# Designing a nanobody against a Brachyspira thioredoxin-like protein

The chemical problem at this site was how to cover exposed hydrophobic side chains while accommodating the polar groups between them. The target, a thioredoxin-like fold domain-containing protein from Brachyspira, offered a surface made of a helix, a loop and a strand, with isoleucines and valines close to serines, tyrosines and a glutamate.

Target sequence: MFFNNNKKSQCNCGGSCQTSSEENARIKILGTGCNNCKKLEENTLKALKDMGINLTVGHVYDIEKIASYGVISTPSLVLDENVLSYGKVLNKDEIIELLKDKL

Starting nanobody: QVQLQESGGGLVQAGGSLRLSCVASGRVSSNFPIVWFRQAPGKERKFVAAIDGDMIVYAESVKGRFTISRDNAKNTVHLQMNSLKPEDTAVYYCHSITQENLRQYWGKGTQVTVSS

Modelled complex:
Amino acid sequence: MFFNNNKKSQCNCGGSCQTSSEENARIKILGTGCNNCKKLEENTLKALKDMGINLTVGHVYDIEKIASYGVISTPSLVLDENVLSYGKVLNKDEIIELLKDKL
Amino acid sequence: QVQLQESGGGLVQAGGSLRLSCVASGRVSSNFPIVWFRQAPGKERKFVAAIDGDMIVYAESVKGRFTISRDNAKNTVHLQMNSLKPEDTAVYYCHSITQENLRQYWGKGTQVTVSS
């Protein structure tokens, strides 16, 4: 019932909309929904696959919530509430380097 | 390293105005972001307003009353606070993050007290 009412779906630039992925994920993409946000998500998923890590990647679309991390430039990458990158699209190898000592 | 220092807080009557400043020193660029937060006693720190390059964002609770601006010549960001309400009473902090090392920097805060 609750996910079927007029509750907002956090769709951006043609990506999937899943509110649960935003709330509980250790790894999050901050972005209001553009192609660069999708690219960062894709690269993050590739990095996790190469590391053998099965974690979901969440999204934060709300600009006030994004700003609460201390950034408004997007896309940004977050792990455990810490900003690891902002305002740029990291490639897979850069993401592996950022995450390898922290997961 | 970056150091942030807020100033301009004080006691003001409801309906009054204050102008806060956040001065950044050290290794800063003209595009480096400043985010204002505020924290009332016993509450979580909350977003107020942000500026990053040409981008400006306000919390809904302050839109139309607060104006953020930047003076690049002095590496200073101002928060003009008009039509102040008792609910605006808080310690106001400026925050930044550097692109190079992604370190976060906080000022020490400046108290704003709005009396009815």

All structures and binding effects here were predicted by computer, and none was measured at the bench. Numbering runs sequentially along each chain rather than following an antibody scheme. Edited residues always belong to the nanobody, and each design was built on and compared with the incumbent, the best design up to that point.

## 1. Pro33→Asn/Asp52→Ile/Leu102→Asp

Pro33 in CDR1 grazed target Tyr86. Asp52 in CDR2 lay against target Ile72 and hydrogen-bonded to Ser73, while Leu102 in CDR3 covered target Leu84 and Tyr86.

Predicted affinity fell sharply, and no reliable binding mode emerged. Removing a hydrogen-bonding group and putting a charge against hydrophobic residues were both plausible causes.

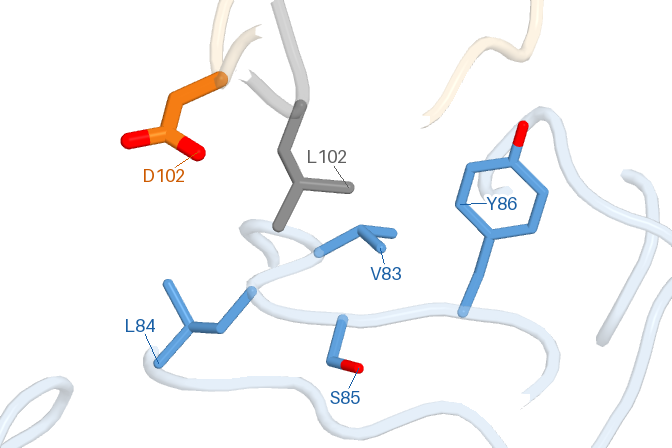
Leu102→Asp is overlaid on the earlier pose near target Leu84 and Tyr86, with the old side chain gray, the new one orange and target residues blue. Dashes in these pictures mark polar contacts in a single prediction; the text counts only contacts that most of the models share.

## 2. Ile51→Arg/Val57→Asp/Gln99→Tyr

In CDR2, Ile51 brushed target Ile72, and Val57 sat against target Ile63 and Ile72. Gln99 in CDR3 rested on target Tyr86 and hydrogen-bonded to it.

The combination was predicted to destabilize the complex severely, leaving its geometry uncertain. Asp57 was a natural suspect, since two isoleucines cannot replace the water that a carboxylate loses on burial.

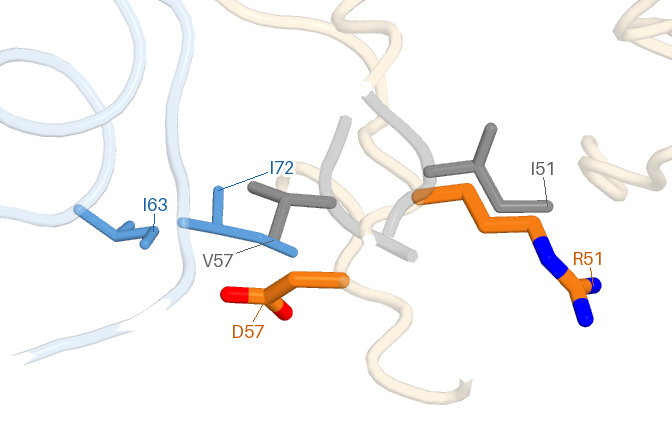
Val57→Asp and Ile51→Arg are shown with target Ile63 and Ile72.

## 3. Asp54→Gly/Gln99→Pro/Arg103→Lys

Neither Asp54 in CDR2 nor Arg103 in CDR3 touched the target consistently. Gln99 had its packing and hydrogen bond with target Tyr86.

These edits were predicted to be roughly neutral, and the incumbent stayed. Pro99 kept the packing without the hydrogen bond, suggesting that this bond was dispensable. Gly54 and Lys103 found no lasting partners.

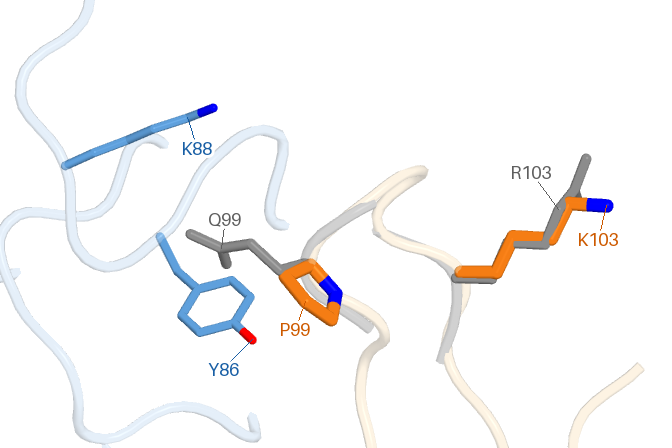
Gln99→Pro and Arg103→Lys appear with target Tyr86 and Lys88.

## 4. Tyr58→His/Thr98→Ser/Gln99→Arg

Tyr58 in CDR2 skimmed target Glu64. In CDR3, Thr98 made only slight contact with target Tyr86, the partner of Gln99.

This design was predicted to bind better and became the incumbent. Arg99 preserved both the packing and the hydrogen bond, Ser98 still grazed Tyr86, and His58 had no stable contact. Arginine's long side chain can lie well along an aromatic ring, but such similar contacts did not explain the gain.

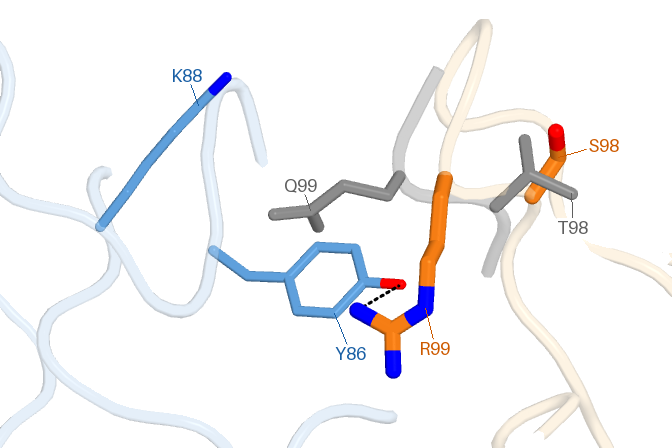
Gln99→Arg and Thr98→Ser are drawn beside target Tyr86 and Lys88.

## 5. Ile51→Thr/Asp52→Glu/Val57→Ile

All three CDR2 residues met target Ile72, Ile51 only marginally. Asp52 also hydrogen-bonded to target Ser73, and Val57 reached target Ile63.

The edits were expected to hurt and were discarded. The earlier contacts survived, and Glu52 even added a hydrogen bond to target Tyr86. Ordering a longer side chain or losing the hydrophobic bulk of Ile51 may have cost more than that bond returned.

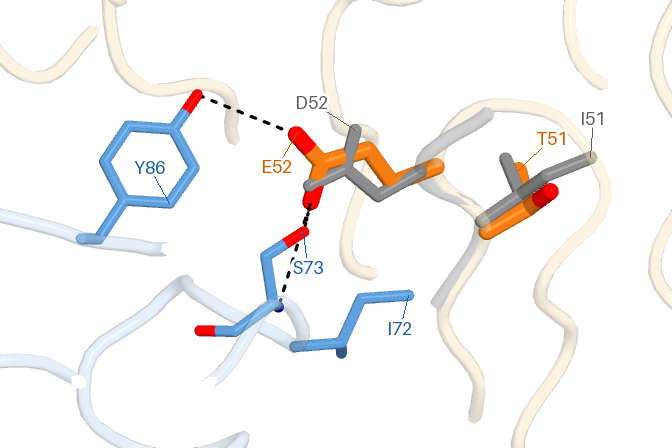
Asp52→Glu and Ile51→Thr are shown with target Ile72, Ser73 and Tyr86.

## 6. His95→Leu

His95, at the base of CDR3, lay against target Gly70.

Predicted affinity fell. Leu95 still covered Gly70, and nanobody Asp52 and Gln104 gained hydrogen bonds to the backbone of target Ser73 and Tyr69, respectively. However, nanobody Glu60 lost its backbone hydrogen bond to target Glu64, and Ile97 and Arg99 stopped packing against target Tyr86. A flat ring probably fitted over the glycine better than a branched chain, which seemed to shift the whole interface.

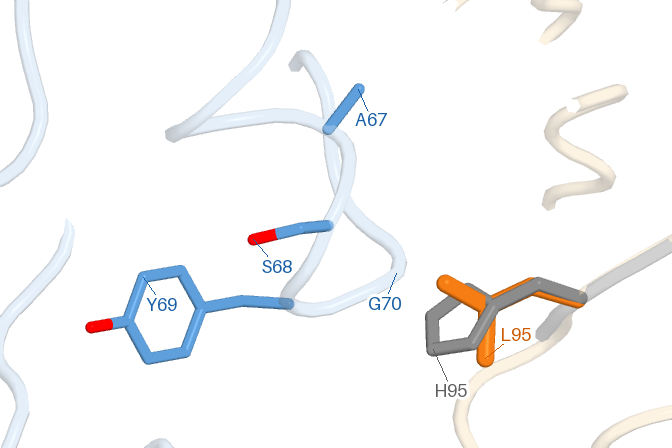
His95→Leu is shown near target Tyr69 and Gly70, with the old binder overlaid on the new pose.

## 7. Val57→Leu/Leu102→Ala/Arg103→Val

Val57 spanned target Ile63 and Ile72, Leu102 touched target Leu84 and Tyr86, and Arg103 had no regular partner.

The set was predicted to stabilize the complex and was carried forward. Leu57 met both isoleucines, Ala102 retained only Leu84, and Val103 stayed clear of the target. Framework Phe37 now reached target Gly70, although framework Glu60 sat near the like charge of target Glu64. Fuller packing at 57 or less crowding at 102 could have helped, but the edits were not separated.

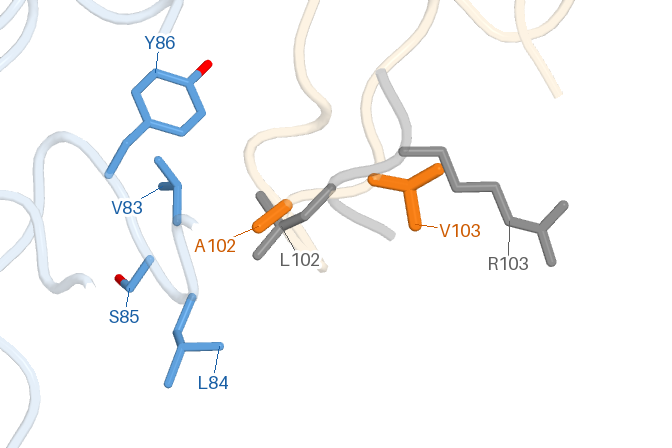
Leu102→Ala and Arg103→Val appear alongside target Val83, Leu84 and Tyr86.

## 8. Val35→Lys/Leu57→Val/Ser98→Thr

Val35 in CDR1 rested on target Gly70, Leu57 on target Ile63 and Ile72, and Ser98 lightly on target Tyr86.

The design was predicted to bind far worse and could not be placed with confidence. Two edits restored residues tolerated earlier, so suspicion fell on Lys35, a long, charged side chain in a spot that probably had little room or water.

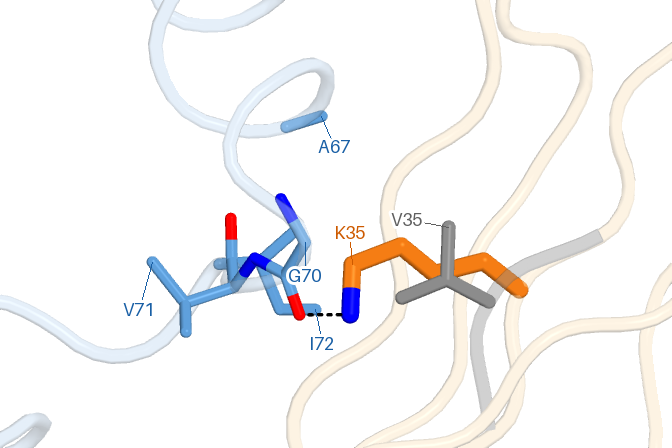
Val35→Lys is drawn with target Gly70, Val71 and Ile72.

## 9. Pro33→Leu/Leu57→Phe/Ile97→Phe

Pro33 by now packed against target Tyr86, and Leu57 against target Ile63 and Ile72. Ile97 in CDR3 sat among target Val71, Val83 and Tyr86.

The edits were predicted to be strongly deleterious, with no dependable pose. All three added hydrophobic bulk, so overpacking was a likely cause: rigid rings may not fit where aliphatic chains did.

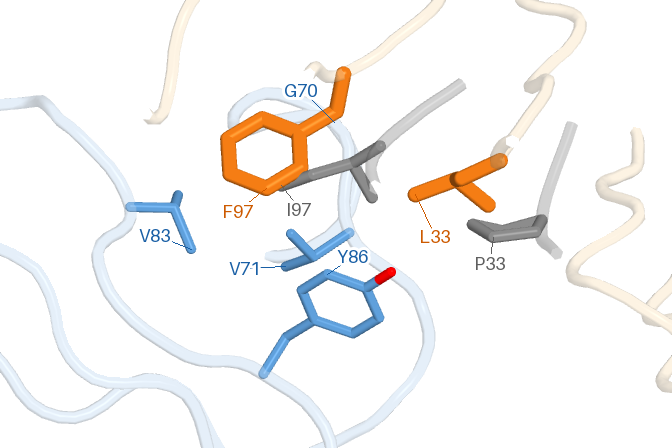
Ile97→Phe and Pro33→Leu are shown with target Val71, Val83 and Tyr86.

## 10. Ile97→Met

Ile97 occupied the hydrophobic patch formed by target Val71, Val83 and Tyr86.

Predicted affinity rose, making this the new incumbent. Met97 kept those contacts and added a backbone hydrogen bond with Tyr86, while nanobody Ala102 gained contact with Val83. Being unbranched and flexible, methionine probably let CDR3 settle closer to the target's strand.

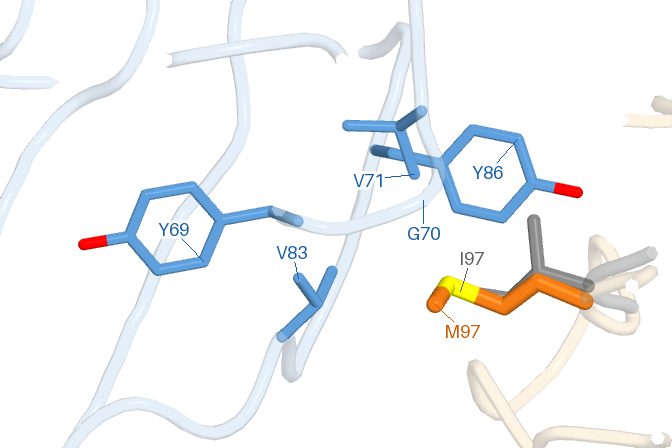
Ile97→Met is shown among target Val71, Val83 and Tyr86.

## 11. Ser98→Pro/Arg99→Gln/Ala102→Gly

Ser98 grazed target Tyr86, Arg99 lay along it, and Ala102 touched target Val83 and Leu84.

This design was predicted to bind worse. Pro98 and Gln99 only brushed Tyr86, and Gly102 lost steady contact. Nanobody Pro33 also left target Tyr86, and Phe37 left target Gly70. Nanobody Glu100 gained packing and a salt bridge with target Lys88, but these apparently could not repay the lost hydrophobic contact.

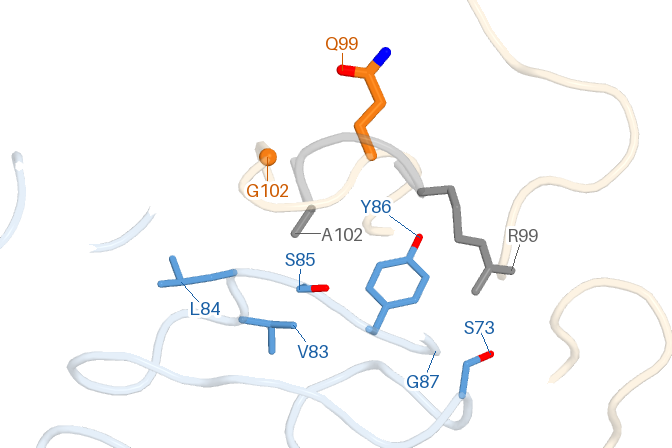
Ala102→Gly and Arg99→Gln appear with target Val83, Leu84 and Tyr86.

## 12. Ile56→Leu/Leu57→Trp/Arg99→Val

Ile56 in CDR2 was marginally in contact with target Ile72. Leu57 covered target Ile63 and Ile72, and Arg99 leaned on target Tyr86.

A large drop in affinity was predicted, and the binding mode was unresolved. Tryptophan may have been too big for the space by the isoleucines, though the other edits could have contributed.

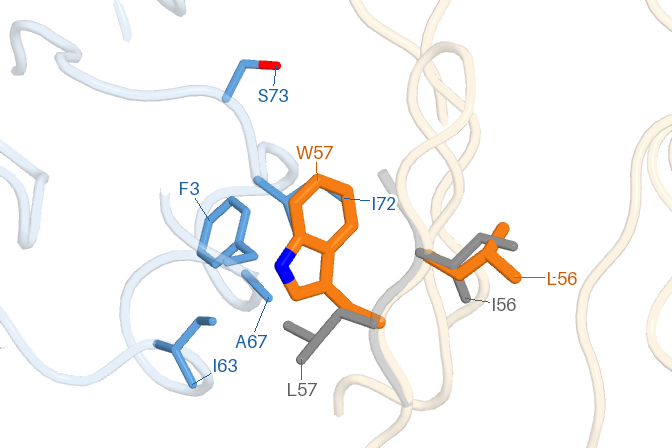
Leu57→Trp and Ile56→Leu are overlaid on the earlier pose near target Ile63 and Ile72.

## 13. Ala50→Leu/Leu57→Asp/His58→Asn

In CDR2, Ala50 sat against target Ile72, Leu57 bridged target Ile63 and Ile72, and His58 skimmed target Glu64.

These edits were expected to hurt badly, and no credible complex was obtained. As in design 2, Asp57 put a charge on a hydrophobic patch, while Leu50 may have crowded Ile72.

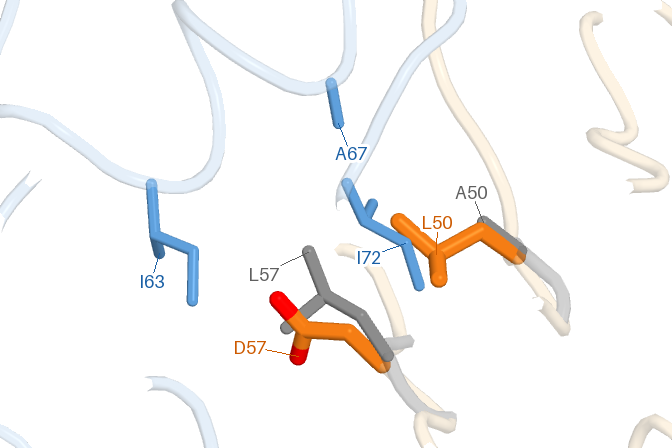
Leu57→Asp and Ala50→Leu are overlaid on the earlier pose beside target Ile63, Ala67 and Ile72.

## 14. Pro33→Phe

Pro33 contacted the target at Tyr86.

The edit was predicted to be deleterious. Phe33 touched target Val71 as well as Tyr86, and nanobody Met97 reached target Gly70. The added contacts did not explain the loss, though the large ring may have strained neighboring packing.

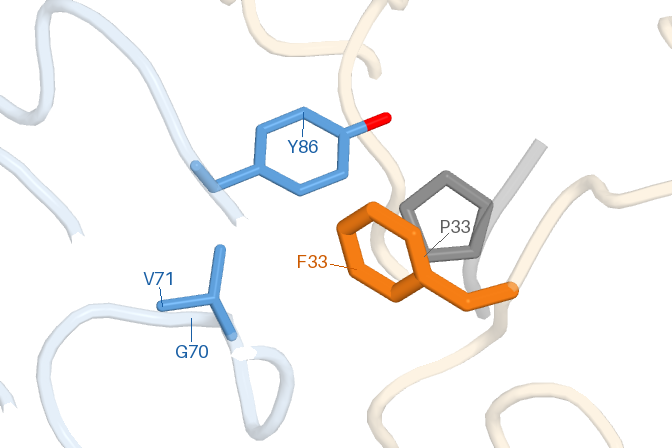
Pro33→Phe is drawn with target Gly70, Val71 and Tyr86.

## 15. Pro33→Leu

The incumbent still had Pro33 resting against target Tyr86.

Predicted affinity hardly moved, so proline stayed. Leu33 reached both Val71 and Tyr86 on the target, apparently fitting more easily than phenylalanine. This also suggested that the trouble in design 9 came from one or both of its phenylalanines.

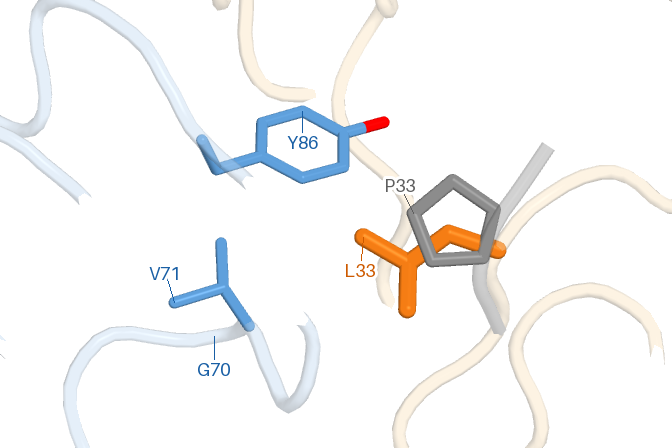
Pro33→Leu is shown with target Gly70, Val71 and Tyr86.

## 16. Arg99→Trp

Arg99 lay along target Tyr86.

The swap was predicted to be about neutral and was not kept. Trp99 retained that contact and added packing and a backbone hydrogen bond with target Lys88. The position seemed open enough to accept very different side chains, with little reward for extra contact.

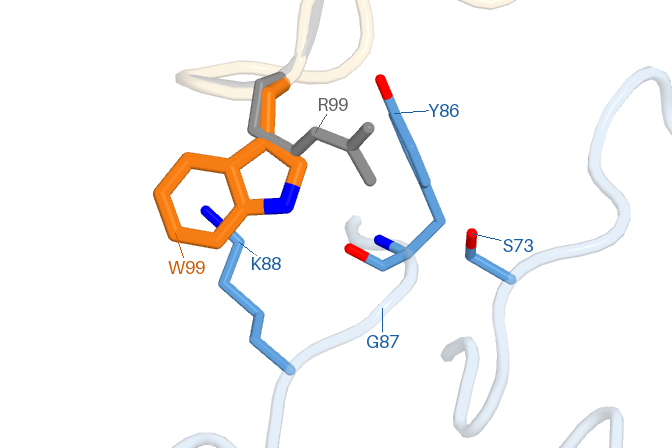
Arg99→Trp appears beside target Tyr86 and Lys88.

## The resulting nanobody

Design 10 was the best overall, with a confidently modelled interface, and was predicted to bind far better than the start. It carried Val57→Leu/Tyr58→His/Ile97→Met/Thr98→Ser/Gln99→Arg/Leu102→Ala/Arg103→Val.

Final sequence: QVQLQESGGGLVQAGGSLRLSCVASGRVSSNFPIVWFRQAPGKERKFVAAIDGDMILHAESVKGRFTISRDNAKNTVHLQMNSLKPEDTAVYYCHSMSRENAVQYWGKGTQVTVSS

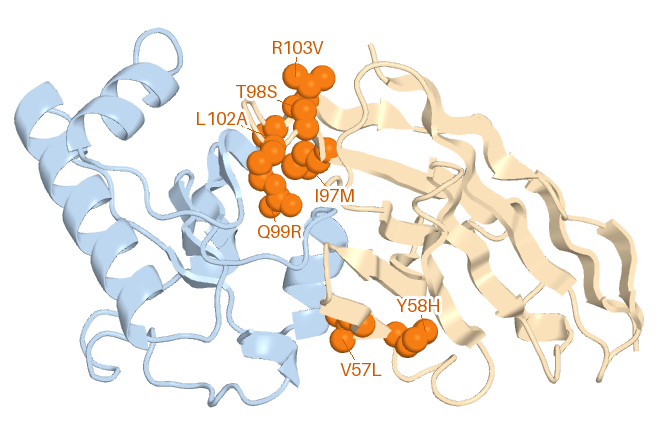
The final complex is shown with the target pale blue, the nanobody pale orange and the side chains that differ from the start as orange spheres.

## What this target wants from a binder

The predictions favored well-fitted aliphatic side chains on two hydrophobic patches. On target Val71, Val83 and Tyr86, that meant flexible Met97, the only edit to improve predicted binding on its own. Pro33 and Arg99 flanked Tyr86, although leucine and tryptophan, respectively, did about as well, and small Ala102 covered target Val83 and Leu84. On target Ile63 and Ile72, the favored design used Leu57, with Ala50 and Asp52 also against Ile72 and Asp52 hydrogen-bonding to target Ser73.

Between the patches, the models favored flat His95 over leucine at target Gly70, alongside Val35 and Phe37. Framework Phe47 covered Glu64 and Ala67 of the target helix, and Glu60 made a backbone hydrogen bond with Glu64.

The predictions argued against phenylalanine at 33. They also disfavored charges at 35, 57 and 102, aromatic rings at 57 and 97, and glycine at 102, though these were seen only in combination with other edits. Extra hydrogen bonds or a peripheral salt bridge did not reliably improve predicted binding, so preserving the hydrophobic fit came first.